A lone histidine, the only aromatic residue in the site considered here, sits on a helix of integration host factor subunit alpha, part of a DNA-bending protein from Alphaproteobacteria. A 121-residue nanobody was varied against this target, each variant being made from the best design so far, termed the working design. All structures and effects on binding described here were predicted computationally, and none was measured in the laboratory.

Target sequence: MSKTLTRMDLSEAVFREVGLSRNESAALVESVLAHVSDALIGGETVKISSFGTFSVRAKSERVGRNPKTGDEAPIPARRVLTFRPSHLMKDRVADGNKA

Starting nanobody, numbered sequentially along its chain: EVQLLESGGGEVQPGGSLRLSCAASGFISGILLMSWYRQAPGKQREWVSTITSEGSTNYAESVKGRFTISRDNAKNTLYLQMSSLRAEDTAVYYCAALVIMRGTITIDFYWGQGTLVTVKP

Predicted complex (target, then binder):
Amino acid sequence: MSKTLTRMDLSEAVFREVGLSRNESAALVESVLAHVSDALIGGETVKISSFGTFSVRAKSERVGRNPKTGDEAPIPARRVLTFRPSHLMKDRVADGNKA
Amino acid sequence: EVQLLESGGGEVQPGGSLRLSCAASGFISGILLMSWYRQAPGKQREWVSTITSEGSTNYAESVKGRFTISRDNAKNTLYLQMSSLRAEDTAVYYCAALVIMRGTITIDFYWGQGTLVTVKP
Repeated sequence: MSKTLTRMDLSEAVFREVGLSRNESAALVESVLAHVSDALIGGETVKISSFGTFSVRAKSERVGRNPKTGDEAPIPARRVLTFRPSHLMKDRVADGNKA
Repeated sequence: EVQLLESGGGEVQPGGSLRLSCAASGFISGILLMSWYRQAPGKQREWVSTITSEGSTNYAESVKGRFTISRDNAKNTLYLQMSSLRAEDTAVYYCAALVIMRGTITIDFYWGQGTLVTVKP
């Protein structure tokens, strides 16, 4: 049965594993997510050991081509959020596929 | 880059007291929480106590009323005052912390090497 893990599920895990109250556990999850998001908004890299790395890359303005007309048009500069899993994470996910 | 170093372990009689310390060093921007864990021979590591950056404390039932966790934010140092020690408190005690590093933001959970507490039977 498929389930989407939610912020509340993370808070419950903290409550069970770390010994914080339910309110403190929720506040901790919020704080971690806020630190991650604030860093990424500022263009910084966020690394979580044995999990992966979140990066923001700048993509330069470049010229694209309309495949129907052949006309060239600019593709504007933008920022792209990427996630690169650690080797440990990739291995753990692959083991799950064996099941 | 971040290191946690425990100290204060030793041998003590039942009913005795010890104070453990854990000093955090490195390029630390903040510490979201600090905890003590312990592992007795042949057992799984178990949680003992946690203190948050706001000063809230929580304890495992087996140590509540006997152990007191505290931290010195200026020194990035965690303490565990243990009183009324029992033979079942014998274990290697580990400091752990959820740390935010300076520079490139890194958010990781760090562990110390452990300090041995032996309570004679």

In simulations of the complex, the variant carrying S35A and D108G was predicted to bind more favorably than the starting nanobody, and it became the working design. The start could not be placed reliably on the target, whereas this variant could. Its Ala35, in CDR1, made no stable contact, and Gly108, in CDR3, only grazed target Ser49. Glycine may have eased the loop's approach, although the two effects were not separated.

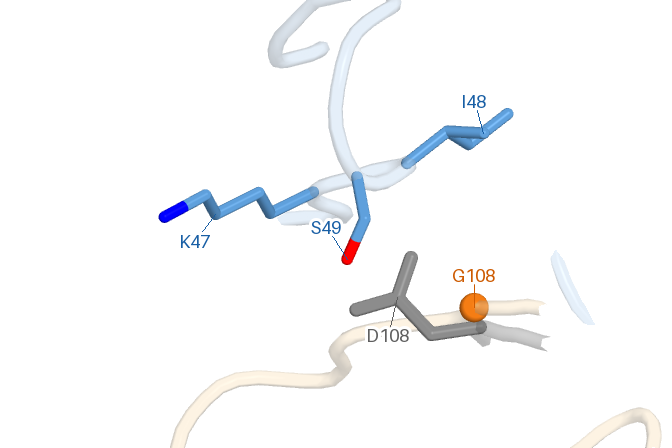
D108G beside target Lys47, Ile48 and Ser49, with the old side chain gray, the new residue orange and the target blue. In every panel, a dashed line is a polar contact in that particular model; the text follows the consensus of the predictions, so the two can differ.

The bottom line on G30V and I105F was improved predicted binding, and both were kept. CDR1 position 30 had no lasting contact before or after. In CDR3, Phe105 retained the isoleucine's packing against target Ala39 and Val46 and also reached His35. The backbone hydrogen bond to target Lys47 survived, while that to Thr45 was lost, as was binder Thr104's packing there. A larger ring bridging helix and strand plausibly outweighed these losses.

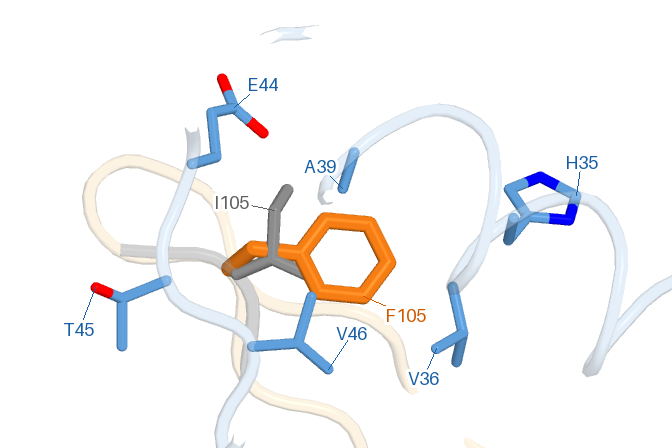
I105F among target His35, Ala39, Thr45 and Val46.

If L33D and T50I were made, the nanobody was predicted to bind far worse, so neither was retained. No dependable binding mode emerged. In the working design, Leu33 of CDR1 lay against target Val18 and Leu28, while Thr50 of CDR2 touched Leu20 and hydrogen-bonded to the Val18 backbone. Aspartate would bring charge into this nonpolar patch, and isoleucine lacks threonine's hydroxyl, so either could have been responsible.

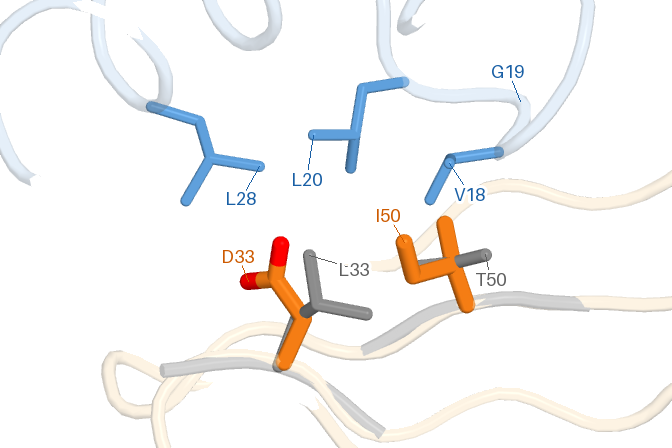
L33D and T50I laid onto the earlier pose, near target Val18, Leu20 and Leu28.

With A35S, M101L and T106I, the nanobody ranked below the working design in predicted binding and was set aside. The restored Ser35 brushed target Val18. In CDR3, position 101 still had no stable partner, and Ile106 rested on target Lys47 as threonine had. These small differences did not explain the decline.

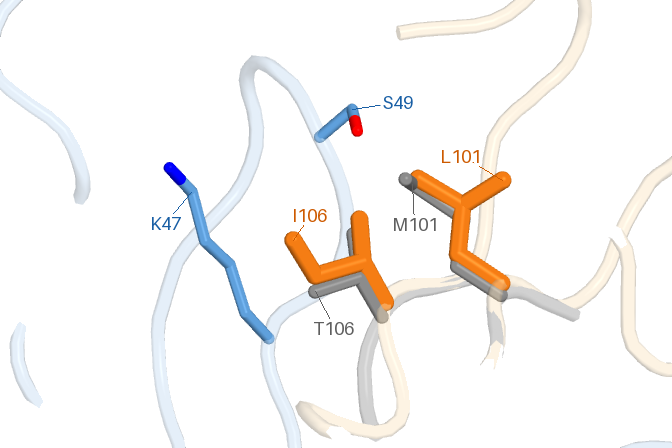
T106I and M101L, with target Lys47 and Ser49.

Introduced together, L32N and L98F were a large setback for modelled binding, leaving no reliable complex. Binder Leu32, in CDR1, had skimmed target Leu28, Ser31, Val32 and His35 along one helix, and Leu98, in CDR3, had packed against Leu28. A polar amide and a bulkier ring may together have fitted this helical face poorly.

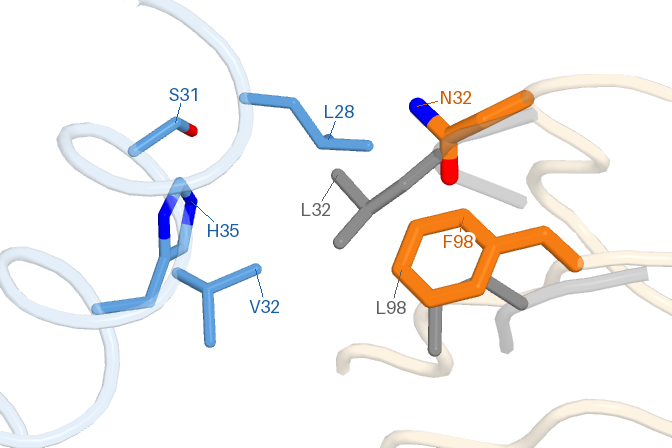
L98F and L32N by target Leu28, Ser31, Val32 and His35.

In simulations, the CDR3 variant V99L, F105P and G108D was predicted to bind less favorably than the working design. Pro105 kept the backbone bond to target Lys47 but exchanged packing on His35, Ala39 and Val46 for contact with Glu44, presumably being too short to replace the phenyl ring. Asp108 hydrogen-bonded to target Ser49, while binder Tyr110 lost its own bond to that serine. Position 99 made no persistent contact in either form.

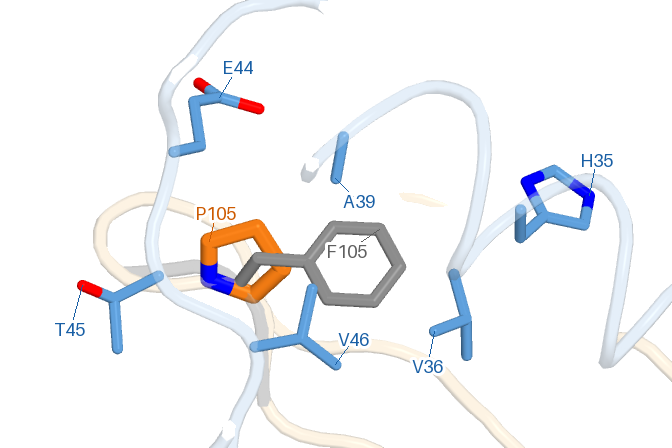
F105P among target His35, Ala39, Glu44 and Val46.

For F105N and G108Y, the predicted result was much poorer binding, and the variant found no convincing position on the target. Asparagine is small and polar, a doubtful match for the surface of target His35, Ala39 and Val46. Tyrosine may also have crowded the spot where the binder's glycine had passed target Ser49.

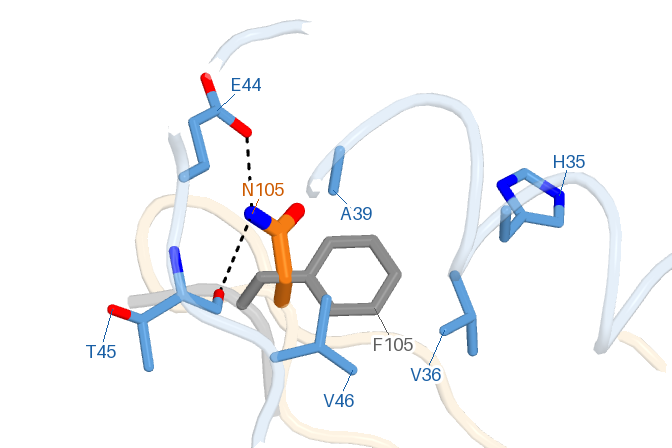
F105N with target His35, Val36, Ala39 and Val46.

If L32I, F105L and I107L were made, binding was expected to be far worse. Although every mutation preserved hydrophobicity, the complex could no longer be modelled with confidence. Ile107 of CDR3 had formed backbone hydrogen bonds with target Lys47 and Ser49, in the manner of paired strands. Leucine favors that extended conformation less than isoleucine and covers less surface than phenylalanine, suggesting that shape mattered as well as hydrophobicity.

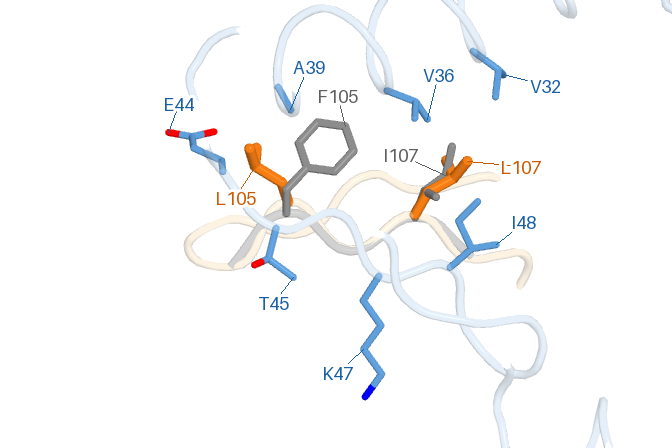
F105L and I107L near target Val32, Val36, Ala39, Lys47 and Ile48.

With L98F and I107M, predicted binding fell below that of the working design. Phe98 packed against target Val32, where leucine had met Leu28. Met107 kept both backbone bonds and lay against target Val32, Val36 and Ile48, yet this packing brought no net benefit. Because a defined complex survived here, Phe98 alone seemed unlikely to explain the earlier collapse alongside L32N.

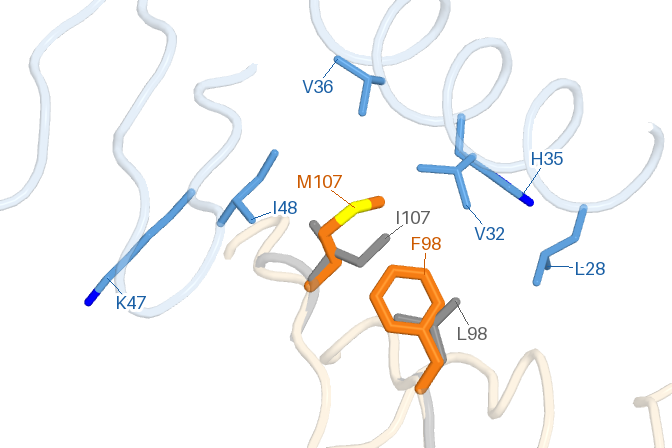
I107M and L98F among target Leu28, Val32, Val36 and Ile48.

Introduced into the working design, L33E, T50D and F105Y were a severe setback for predicted binding, with no trustworthy placement. The acidic residues replaced side chains that had contacted target Val18, Leu20 and Leu28, where burying carboxylates would probably be costly. This echoed the variant containing L33D, although the tyrosine's share could not be determined.

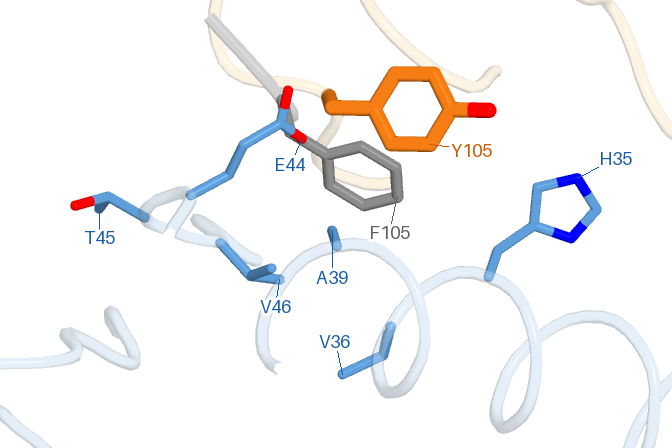
F105Y laid onto the earlier pose, beside target His35, Ala39 and Val46.

In simulations, the variant combining F105E, T106Y and I107W was predicted to bind far less favorably than the working design, and its position on the target was left uncertain. Glutamate would put charge where the phenyl ring had covered target Ala39 and Val46, while two bulky aromatics may have disturbed the backbone pairing of CDR3 with target Lys47 and Ser49.

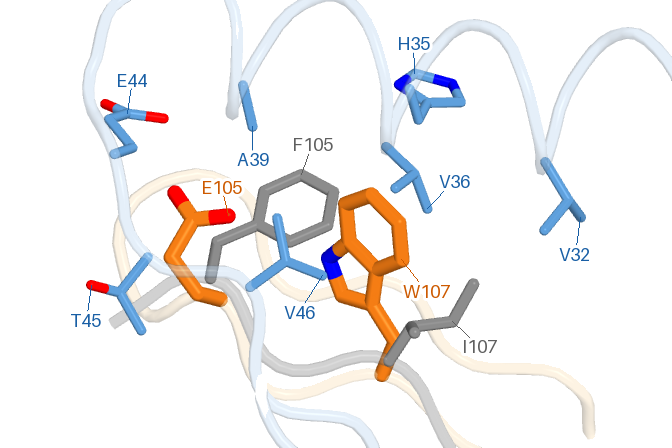
I107W and F105E near target Val32, His35, Val36, Ala39 and Val46.

The bottom line on G103P, T104P and T106I was greatly improved predicted binding, and this variant became the new working design. Neither proline held a contact with the target, and Ile106 lay against target Lys47 as its predecessor had. Nearby, however, binder Arg102 gained a salt bridge with target Glu44. The prolines may have stiffened CDR3 in a shape that presented this arginine. T106I had already appeared in a losing variant, and its own contribution remained uncertain.

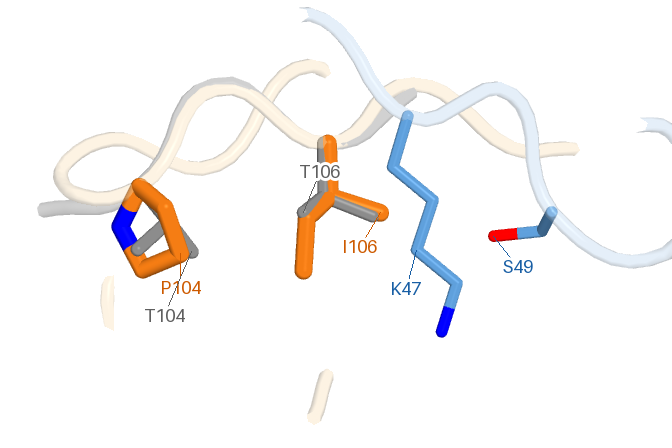
T106I and T104P, with target Lys47 and Ser49.

If L32R and R102K were made, the nanobody was predicted to bind worse. Arg32 hydrogen-bonded to target Ser31, but Lys102 did not maintain the salt bridge to target Glu44, perhaps because lysine is shorter and lacks the guanidinium group. Binder Leu33, Thr50 and Ile100 also lost their packing on target Leu28, Leu20 and His35, respectively.

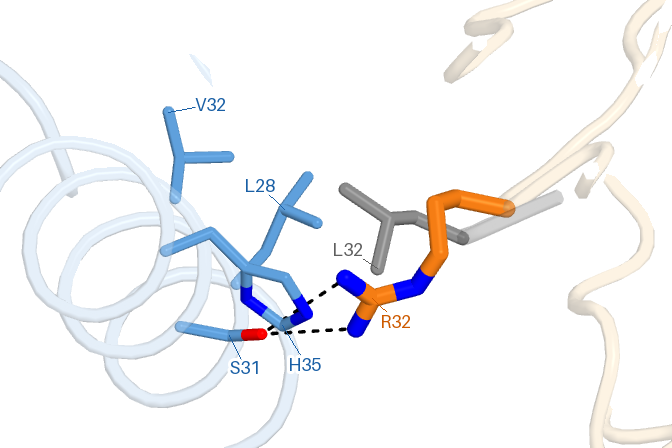
L32R by target Leu28, Ser31, Val32 and His35.

With L32E and F105Y, the variant ranked below the working design in computed binding. Tyr105 added a hydrogen bond to target His35 but lacked the contact with Val36 that phenylalanine now made, and binder Glu32 only grazed His35. Binder Leu33 parted from target Leu28, and binder Ile107 from Val32 and Ile48. The polar gain apparently did not repay the lost packing.

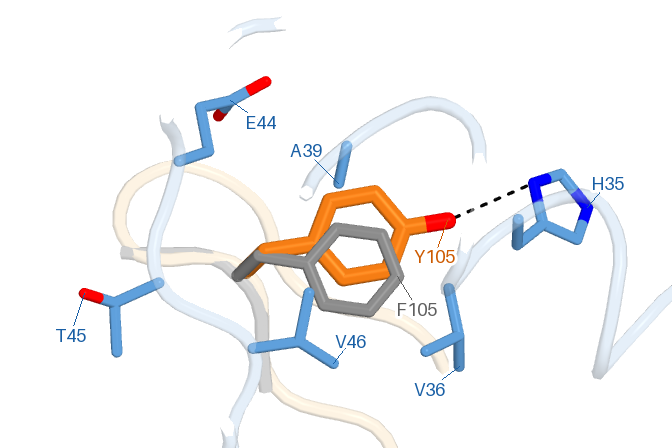
F105Y among target His35, Val36, Ala39 and Val46.

Introduced together, P103G, F105I and G108E were a large setback for predicted binding. Ile105 regained the backbone bond to target Thr45 but packed only on Val46. Glu108 hydrogen-bonded to target Ser49, while binder Ile107 lost its backbone bond there and its packing on Val32 and Ile48. Although binder Leu32 settled against target Leu28, CDR3 seemed less well seated.

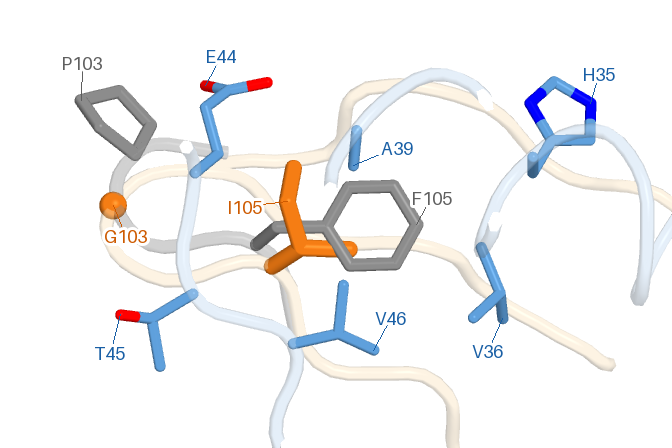
F105I and P103G, with target His35, Ala39, Thr45 and Val46.

In simulations, the N58D and I106T variant was predicted to bind less favorably than the working design. Asn58 of CDR2 had hydrogen-bonded to target Glu24. Aspartate still touched target Gly19 but placed a negative charge near that glutamate. Since Thr106 continued to rest on target Lys47, repulsion was the more evident explanation, though it was not isolated.

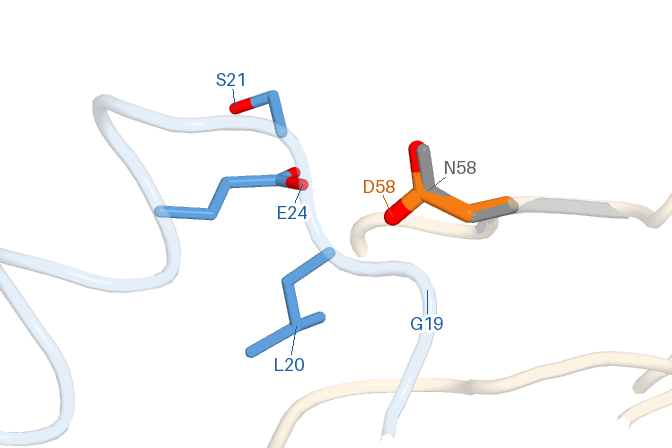
N58D beside target Gly19, Leu20, Ser21 and Glu24.

The bottom line on L98G, P104T and F105I was much poorer predicted binding. Gly98 gave up target Leu28, Ile105 no longer reached target His35 or Val36, and Thr104 merely brushed target Thr45. Binder Leu33, Thr50 and Ile107 also lost packing, suggesting that smaller side chains and a freer loop loosened the wider interface.

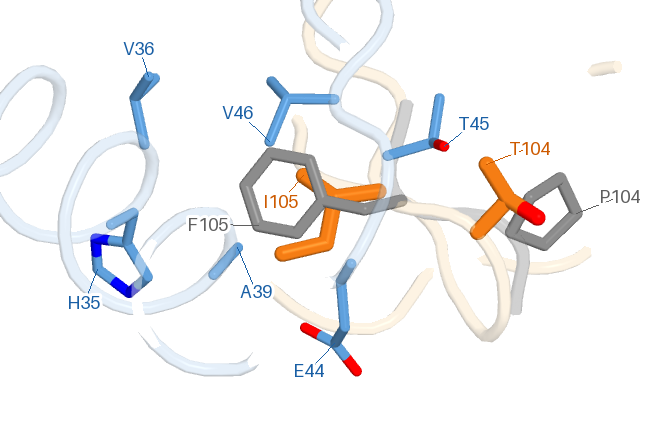
F105I and P104T near target His35, Val36, Thr45 and Val46.

The best design overall carried G30V, S35A, G103P, T104P, I105F, T106I and D108G. It was predicted to bind far better than the start, with a confidently modelled interface.

Final sequence: EVQLLESGGGEVQPGGSLRLSCAASGFISVILLMAWYRQAPGKQREWVSTITSEGSTNYAESVKGRFTISRDNAKNTLYLQMSSLRAEDTAVYYCAALVIMRPPFIIGFYWGQGTLVTVKP

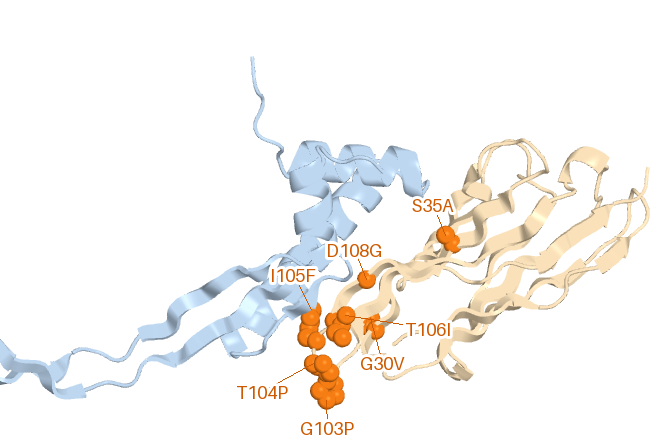
The whole final complex, with the target pale blue, the binder pale orange and side chains differing from the start as orange spheres.

Against this target, the predictions favored a CDR3 whose backbone paired with target Lys47 and Ser49 while its side chains covered the adjoining nonpolar surface. Binder Phe105 spanned target His35, Val36, Ala39 and Val46, binder Ile106 rested on target Lys47, and binder Ile107 met target Val32 and Ile48. Binder Leu98 and Ile100 covered the helix, Arg102 paired with target Glu44, and Tyr110 bonded to target Ser49. Prolines at 103 and 104 and glycine at 108 probably supported the loop's shape.

Elsewhere, the favored binder kept a nonpolar Leu33, used Tyr37, Trp47 and Thr50 to hydrogen-bond to the target backbone at Glu17 and Val18, and offered neutral Ser56 and Asn58 to target Glu24. Although mutations were always tested in combination, the predictions argued against acidic residues at binder positions 33, 50, 58 and 108, against replacing Leu32, Phe105 or Ile107, and against adding hydrogen bonds at the expense of hydrophobic packing.